# Reading mutations in a minibinder for a nucleotidyl transferase domain

The starting design is a 64-residue minibinder whose two helices lie against a polymerase nucleotidyl transferase domain-containing protein from Desulfonema limicola. All structures here are computed models, and the binding outcomes are predictions drawn from them.

Target sequence: MTLSYIPVLNNINSFDLNPLLKNEKDQNAKKYFLPKKLHRIMNIKHLTIPNKENKAILTASKMLTTLFPISDVILFGSKARGDHDDESDIDLLLLTTEKVNKKLRNAILDALFDIELQYNVTISPLIINSNEWNQGPVSIMPIHKEVEIDGIAV

Starting binder: MDLLERVDRAERRFERYYEEDLAALRANGYDPSAFDQVTAAYEAFREHFRRLRQRLLERRRARR

Predicted complex (target, then binder):
């Protein structure tokens, strides 16, 4: 990461030395976040979620992990925090064991649509490879921190 | 709230997540490869809402 692609930027765009310093902190943070957060994700049954949505989440999790290379389904956002209203979406992080291509993504989205129709809910999916989630640039983004703080394995 | 309004609300909320991630990229130094990878992580969400809107409109016509 250090300077391997910065020379390409120098031909067209300006660059900043700050990215170099950030990279070192990120790798250390990744090691310490993953084990602690995953071990503390609570069972969805401890949340006050309408029965219809609870059934939708559990049905989606079972279907997704059975039919696709998905290792983890994690509820996040307002429903995981308990600060939702009746119109709030179901935010789901789907961690895949393979790289996400259009074929896999679209198959997952089709399956989610069936669940949305069956239960009359709206599901907002974030689909990412598990290694990219844990070690890629997303791992240091605000969305990753929110999921680590509030996420619930379902 | 009707389903299309819920979809619009959800899309605005997810765009805020994306904008916060972009802001973090800028604050910690711009990296074109990192920018592309973070943007790609949101592709499923954008495609889902595009397809969901289309299918909801088709479903409404079929039900009358």
């Amino acid at each position: 990461m250090t300077l391997s692609y910065i020379p390409v930027l120098n031909n067209i765009n300006s660059f900043d030395l700050n990215p170099l310093l950030k990279n070192e902190k990120d790798q250390n943070a990744k090691k310490y976040f993953l084990p602690k957060k995953l071990h503390r994700i609570m069972n969805i049954k401890h949340l006050t979620i309408p029965n219809k949505e609870n059934k939708a989440i559990l049905t989606a999790s079972k279907m997704l992990t059975t039919l696709f290379p998905i290792s983890d389904v994690i509820l996040f956002g307002s429903k995981a925090r308990g600060d939702h209203d009746d119109e709030s979406d179901i935010d789901l992080l789907l961690l895949t064991t393979e790289k996400v291509n259009k074929k896999l993504r679209n198959a997952i989205l089709d399956a989610l649509f069936d669940i949305e129709l069956q239960y009359n809910v709206t599901i907002s999916p974030l689909i990412i490879n598990s290694n990219e989630w844990n070690q890629g640039p997303v791992s240091i983004m605000p969305i990753h921190k929110e999921v680590e703080i509030d996420g619930i394995a379902v | 709230m009707d389903l299309l309004e819920r979809v619009d609300r959800a899309e605005r909320r997810f765009e805020r997540y994306y904008e916060e991630d972009l802001a973090a990229l800028r604050a910690n130094g711009y990296d074109p490869s990192a920018f592309d990878q973070v943007t790609a992580a949101y592709e499923a969400f954008r495609e889902h809402f595009r397809r969901l809107r289309q299918r909801l409109l088709e479903r409404r016509r079929a039900r009358r």

Helix 1 runs from the target's acidic Glu87, Asp89 and Asp91 to its Met141, Pro142 and Ile143. Helix 2 follows the target strand around Ser124 and Leu126 and the target helix bearing Leu109 and Phe113. Each variant is made from the current lead, initially this design, and compared with it.

## E20D+Q37M+A44L

Before ordering E20D+Q37M+A44L, we ask: does it hurt binding? Yes, predicted binding suffers badly.

In the lead, Glu20 rests on target Pro142, Gln37 on Pro137, and Ala44 on Arg105 and Ile127. Leucine may be too bulky for alanine's spot on helix 2, but the variant has no reliable placement to check this against.

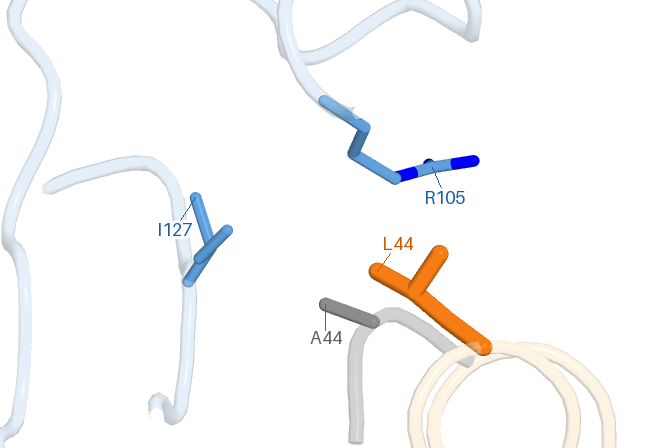
A44L is shown by target Arg105 and Ile127, with the old side chain gray, the new one orange and target residues blue. These views use one predicted model apiece and draw its polar contacts as dashes; only those that persist from model to model count as bonds in the text.

## L3P+D21A+S33A

Briefly: L3P+D21A+S33A and binding? The prediction is a severe impairment, with no dependable pose.

The lead's Asp21 lies against target Met141 and Ile143 and hydrogen-bonds to the Ile143 backbone, which alanine's side chain cannot do. Proline could also disturb the start of helix 1, where Leu3 grazes target Asn120. Ser33 has no lasting contact to lose.

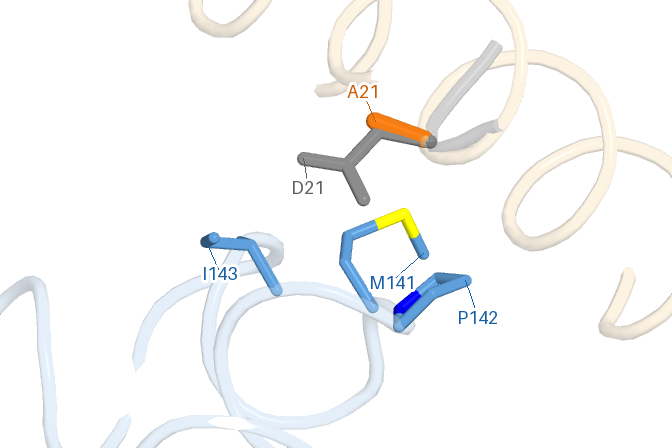
D21A, laid onto the earlier pose, is shown by target Met141, Pro142 and Ile143.

## M1N+Q37E+R59F

What would you expect from M1N+Q37E+R59F? Expect much weaker binding.

Asn1 gives up methionine's packing on target Glu87, while Phe59 touches target Leu117 as arginine does. Glu37 stays on target Pro137 but brings a negative charge near Glu132, so repulsion may contribute.

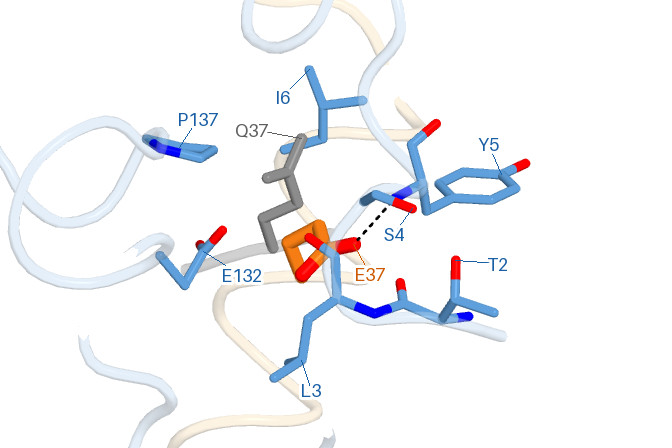
Q37E is shown with nearby target residues, including Glu132 and Pro137.

## A34F+E43R

Should A34F+E43R go into affinity maturation? No; it greatly undermines predicted binding, and the model cannot place the binder with confidence.

The lead's Ala34 sits against target Pro137, where a phenyl ring may not fit. Glu43 brushes target Arg105, so arginine here could set two positive charges side by side.

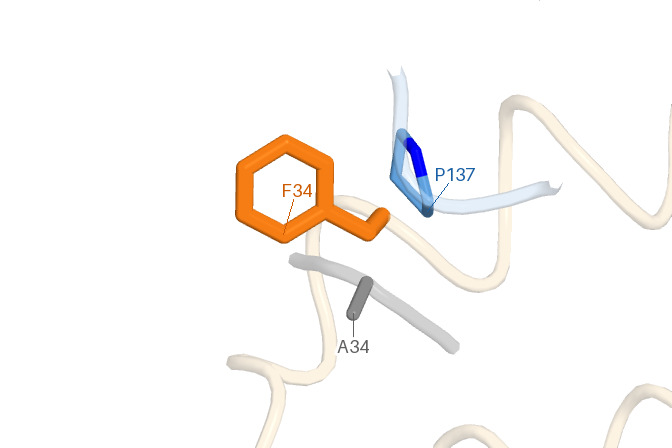
A34F is shown by target Pro137.

## L25Q+Y42I

Is it true that L25Q+Y42I leaves binding unaffected? No, predicted binding drops steeply, and no convincing pose emerges.

The lead's Leu25 covers target Met141, and its Tyr42 covers Leu126. Glutamine is more polar than leucine and isoleucine shorter than tyrosine, so either could weaken a hydrophobic contact.

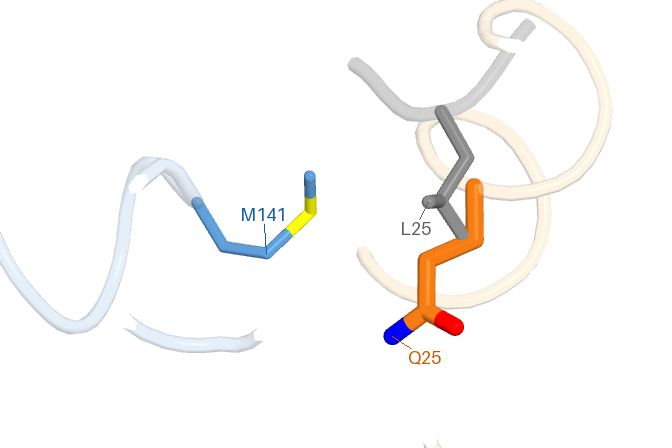
L25Q is shown by target Met141.

## N28H+R55L

Before N28H+R55L goes on the order sheet, does it hurt binding? No, it is predicted to help, and this variant becomes the current lead.

Arg55 on helix 2 forms a salt bridge with target Asp110 and leans on Phe113, whereas Leu55 only grazes Leu117. Binder residue 28 has no steady partner before or after, and binder His48 gains packing on target Glu116. These contacts do not readily explain the gain, though the salt bridge appears dispensable.

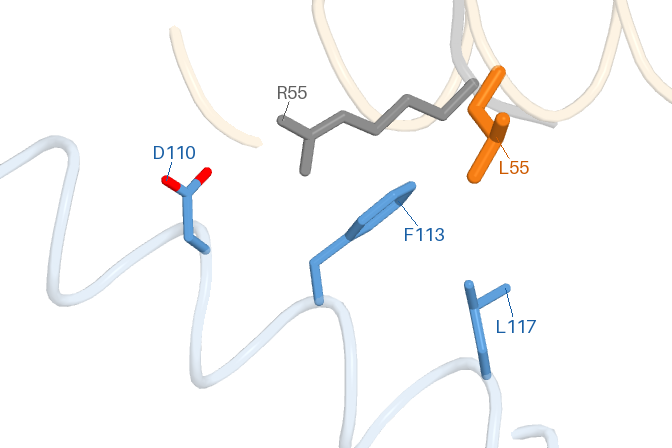
R55L is shown by target Asp110, Phe113 and Leu117.

## R6Q+A27E+L52Y

What about R6Q+A27E+L52Y and binding? Predicted binding improves, and all three mutations join the current lead.

On helix 1, Arg6 pairs with target Glu87 but also lies near the positive target Lys52. Neutral Gln6 hydrogen-bonds to target Thr122 instead. On helix 2, Leu52 packs on target Phe113; Tyr52 also reaches Glu116, Leu117 and Thr122 and hydrogen-bonds to the Val121 backbone.

A ring tipped with a hydroxyl plausibly suits this partly oily, partly polar site. Glu27 stays clear of the target, and no mutation can take sole credit.

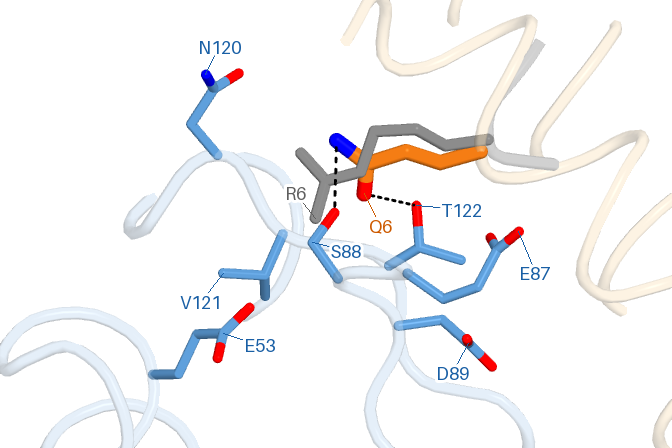
R6Q is shown with nearby target residues, including Glu87, Asp89 and Thr122.

## D2T+Q37L+L56V

What would you expect if D2T+Q37L+L56V were applied? Likely weaker binding, according to the model.

Leu37 packs on target Pro137 and Glu132, putting an oily group beside a charge. Val56 loses leucine's light touch on target Leu117, and binder Tyr52 slips off that residue too. Binder position 2 has no stable contact either way. These losses may outweigh new contacts along the target strand.

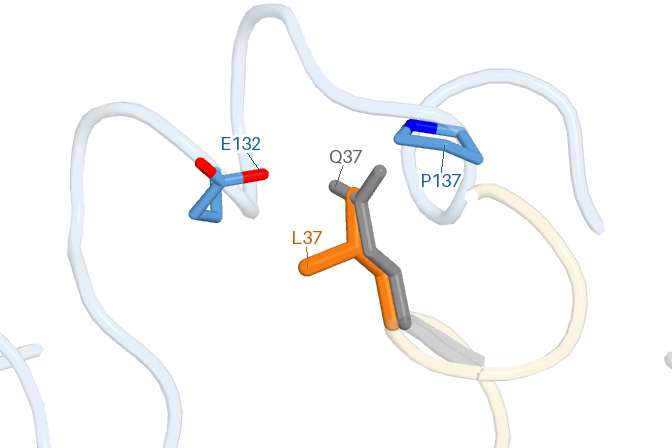
Q37L is shown by target Glu132 and Pro137.

## V7S+D21Y

Does V7S+D21Y belong in affinity maturation? No; it lowers predicted binding.

The binder adopts a different pose. Tyr21 rests on target Ile140, without aspartate's packing on Met141 and Ile143 or its backbone hydrogen bond. Ser7 loses valine's faint contact with target Thr122. Together with the D21A variant, this suggests that Asp21 helps position helix 1.

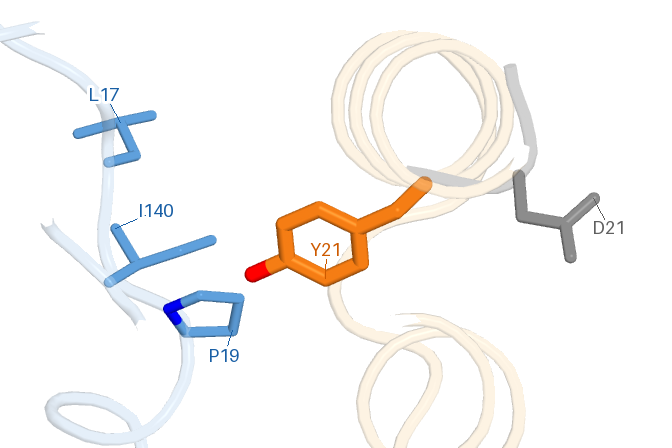
D21Y, with the old binder laid onto the new pose, is shown by target Leu17, Pro19 and Ile140.

## H28N+Q37L+R51E

Would H28N+Q37L+R51E leave binding as it is? No, computed binding falls sharply.

Arg51 on helix 2 forms a salt bridge with target Asp110. Glu51 keeps its packing on target Phe113 but faces Asp110 with a like charge, a plausible source of the loss. Binder residues 28 and 37 touch target Ile140 and Pro137, respectively, both before and after.

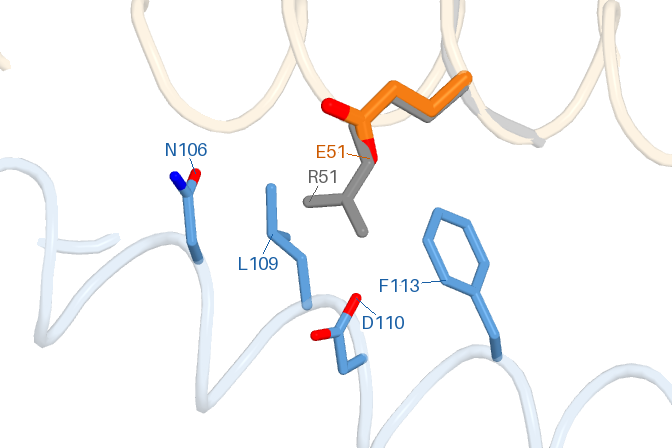
R51E is shown by target Asn106, Leu109, Asp110 and Phe113.

## Q6A+R13W+H48Q

Before we order Q6A+R13W+H48Q, does it harm binding? Yes, predicted binding suffers heavily, leaving no trustworthy pose.

Alanine cannot make Gln6's hydrogen bond to target Thr122, nor tryptophan Arg13's salt bridges to Asp89 and Asp91. The lead's His48 nestles among target Leu109, Phe113 and Pro125 and hydrogen-bonds to Glu116 and the Ile123 backbone. Flexible glutamine may be a poor substitute for that ring, but any of these losses could matter.

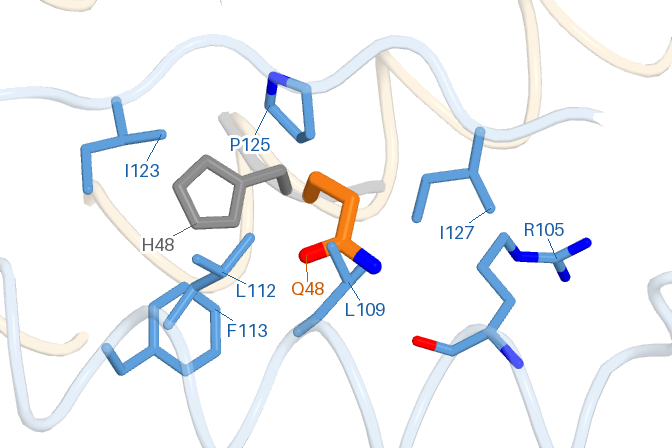
H48Q, laid onto the earlier pose, is shown by target residues including Leu109, Phe113, Ile123 and Pro125.

## A41I+L55A

In short: A41I+L55A and binding? The model predicts impairment.

Ile41 on helix 2 packs on target Leu126, Ile128 and Val138, which alanine only skims. Ala55 trades leucine's contact with target Leu117 for Phe113, while binder His48 and Arg51 both lose Phe113. The added bulk may shift the helix, or the smaller residue 55 may support it less well.

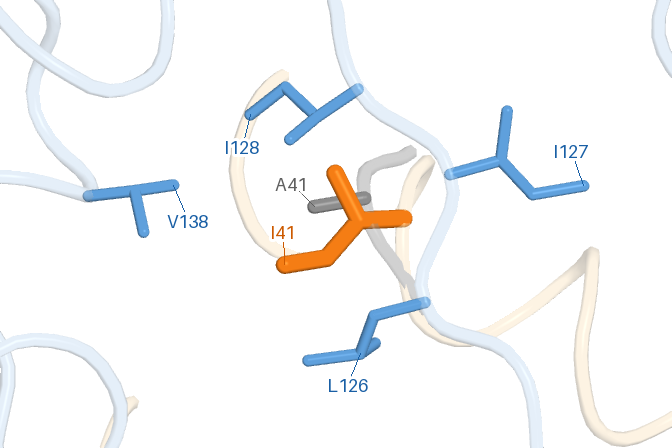
A41I is shown by target Leu126, Ile127, Ile128 and Val138.

## F14D+Y52I+R59M

What would you expect of F14D+Y52I+R59M? Expect far weaker binding.

Phe14 on helix 1 packs on target Phe76, Asp91 and Ser124. Asp14 hydrogen-bonds to Ser124 but sits near Asp89 and Asp91, which probably repel it. Of tyrosine's partners, Ile52 keeps only target Phe113. Met59 rests more firmly than arginine on target Leu117, apparently to little avail.

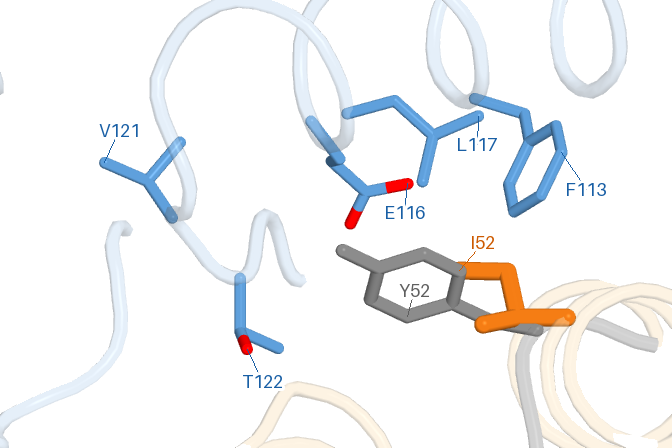
Y52I is shown by target Phe113, Glu116, Leu117, Val121 and Thr122.

## F14M+A41I+E47G

Should F14M+A41I+E47G advance to affinity maturation? No; it seems to weaken binding in the model.

Met14 loses phenylalanine's contact with target Phe76 and only brushes Asp91 and Ser124. Ile41 goes from alanine's glancing contacts to packing on target Leu126. Gly47 abandons glutamate's contact with target Leu109 and may loosen helix 2, since glycine forms helices poorly. The blame cannot be apportioned.

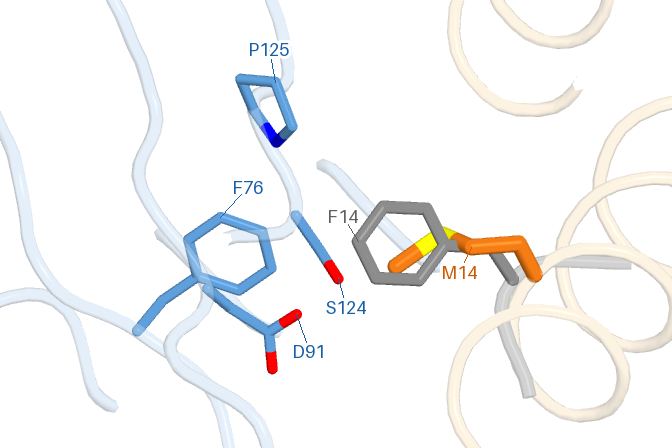
F14M is shown by target Phe76, Asp91, Ser124 and Pro125.

## E20D+Y52I

Is binding indifferent to E20D+Y52I? No, it is predicted to drop.

Asp20 packs on target Pro142, which glutamate hardly reaches in this lead. Ile52 again keeps Phe113 but forfeits the target's Glu116, Leu117, Thr122 and the hydrogen bond to Val121. Losing tyrosine's reach is the likelier cause.

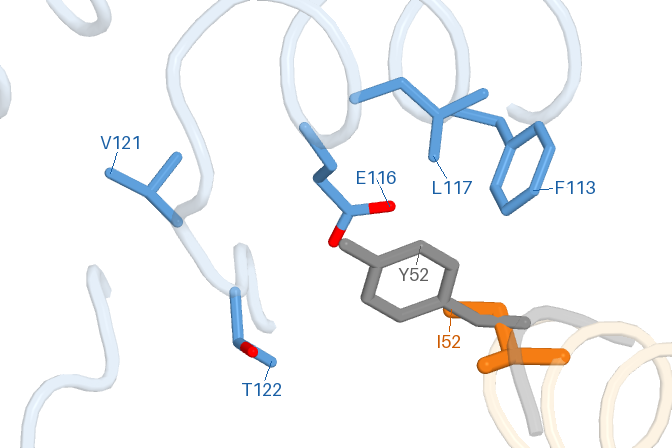
Y52I is shown by target Phe113, Glu116, Leu117, Val121 and Thr122.

## F14M+E20D+F45V

Before F14M+E20D+F45V is ordered, does it hurt binding? No, it helps in the prediction, and the variant becomes the current lead.

Val45 on helix 2 packs on target Leu126, whereas phenylalanine only grazes Pro125. Met14 keeps just Ser124 of its predecessor's target partners, and Asp20, like glutamate, scarcely touches target Pro142. Binder Val7 gains packing on target Thr122, and Leu25 on Pro137 and Ile140.

The smaller side chains may let the helices settle differently. F14M and E20D also occur in losing variants, so F45V is a candidate for the gain, though never tested alone.

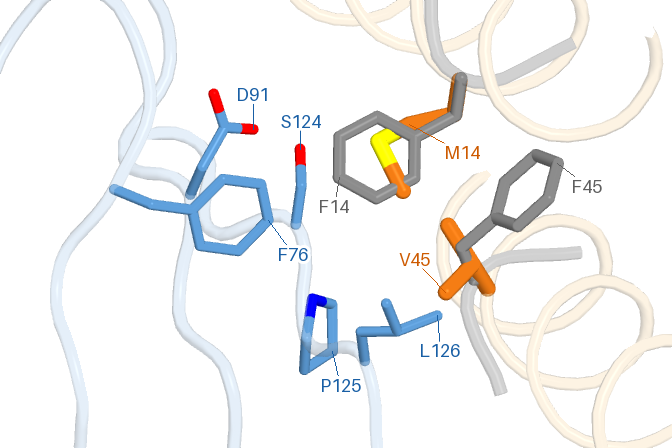
F14M and F45V are shown by target Phe76, Asp91, Ser124, Pro125 and Leu126.

## What the predictions favor

The best design carries R6Q+F14M+E20D+A27E+N28H+F45V+L52Y+R55L. Its modeled interface is confident, and its predicted binding is far better than the starting design's.

Final binder: MDLLEQVDRAERRMERYYEDDLAALREHGYDPSAFDQVTAAYEAVREHFRRYRQLLLERRRARR

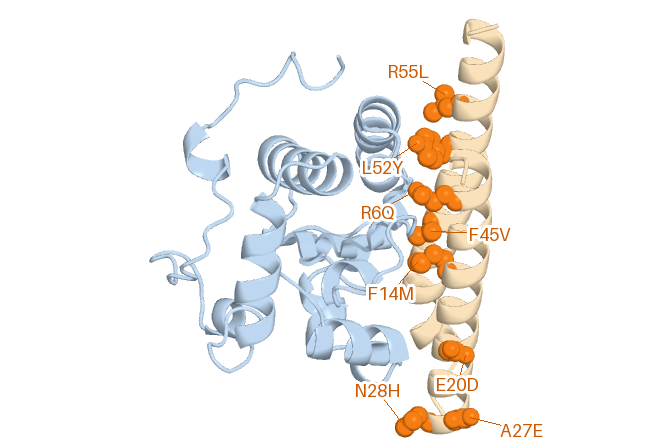
The final complex shows the target in pale blue, the binder in pale orange and the changed side chains as orange spheres.

Along helix 1, the predictions favor Gln6 hydrogen-bonding to target Thr122, Arg13 pairing with Asp89 and Asp91, and Asp21 bonding to the Ile143 backbone. A hydrophobic Leu25 covers the target patch around Met141. Tyr17 lies on target Phe76 and Ile143 and bonds to Glu146, though it is never varied.

Along helix 2, they favor Tyr42 and the compact Val45 on target Leu126, with His48, Arg51 and Tyr52 gathered around target Phe113. These last three combine packing with polar bonds to the target: His48 to Glu116, Arg51 to Asp110, and Tyr52 to the Val121 backbone.

Because mutations come in groups, the cautions are inferences. The models disfavor negative charge at binder positions 14, 37 and 51, which face target acids, and larger side chains in place of Ala34, Ala41 and Ala44. They also disfavor giving up the hydrogen-bonding side chains of binder Asp21 and Tyr52.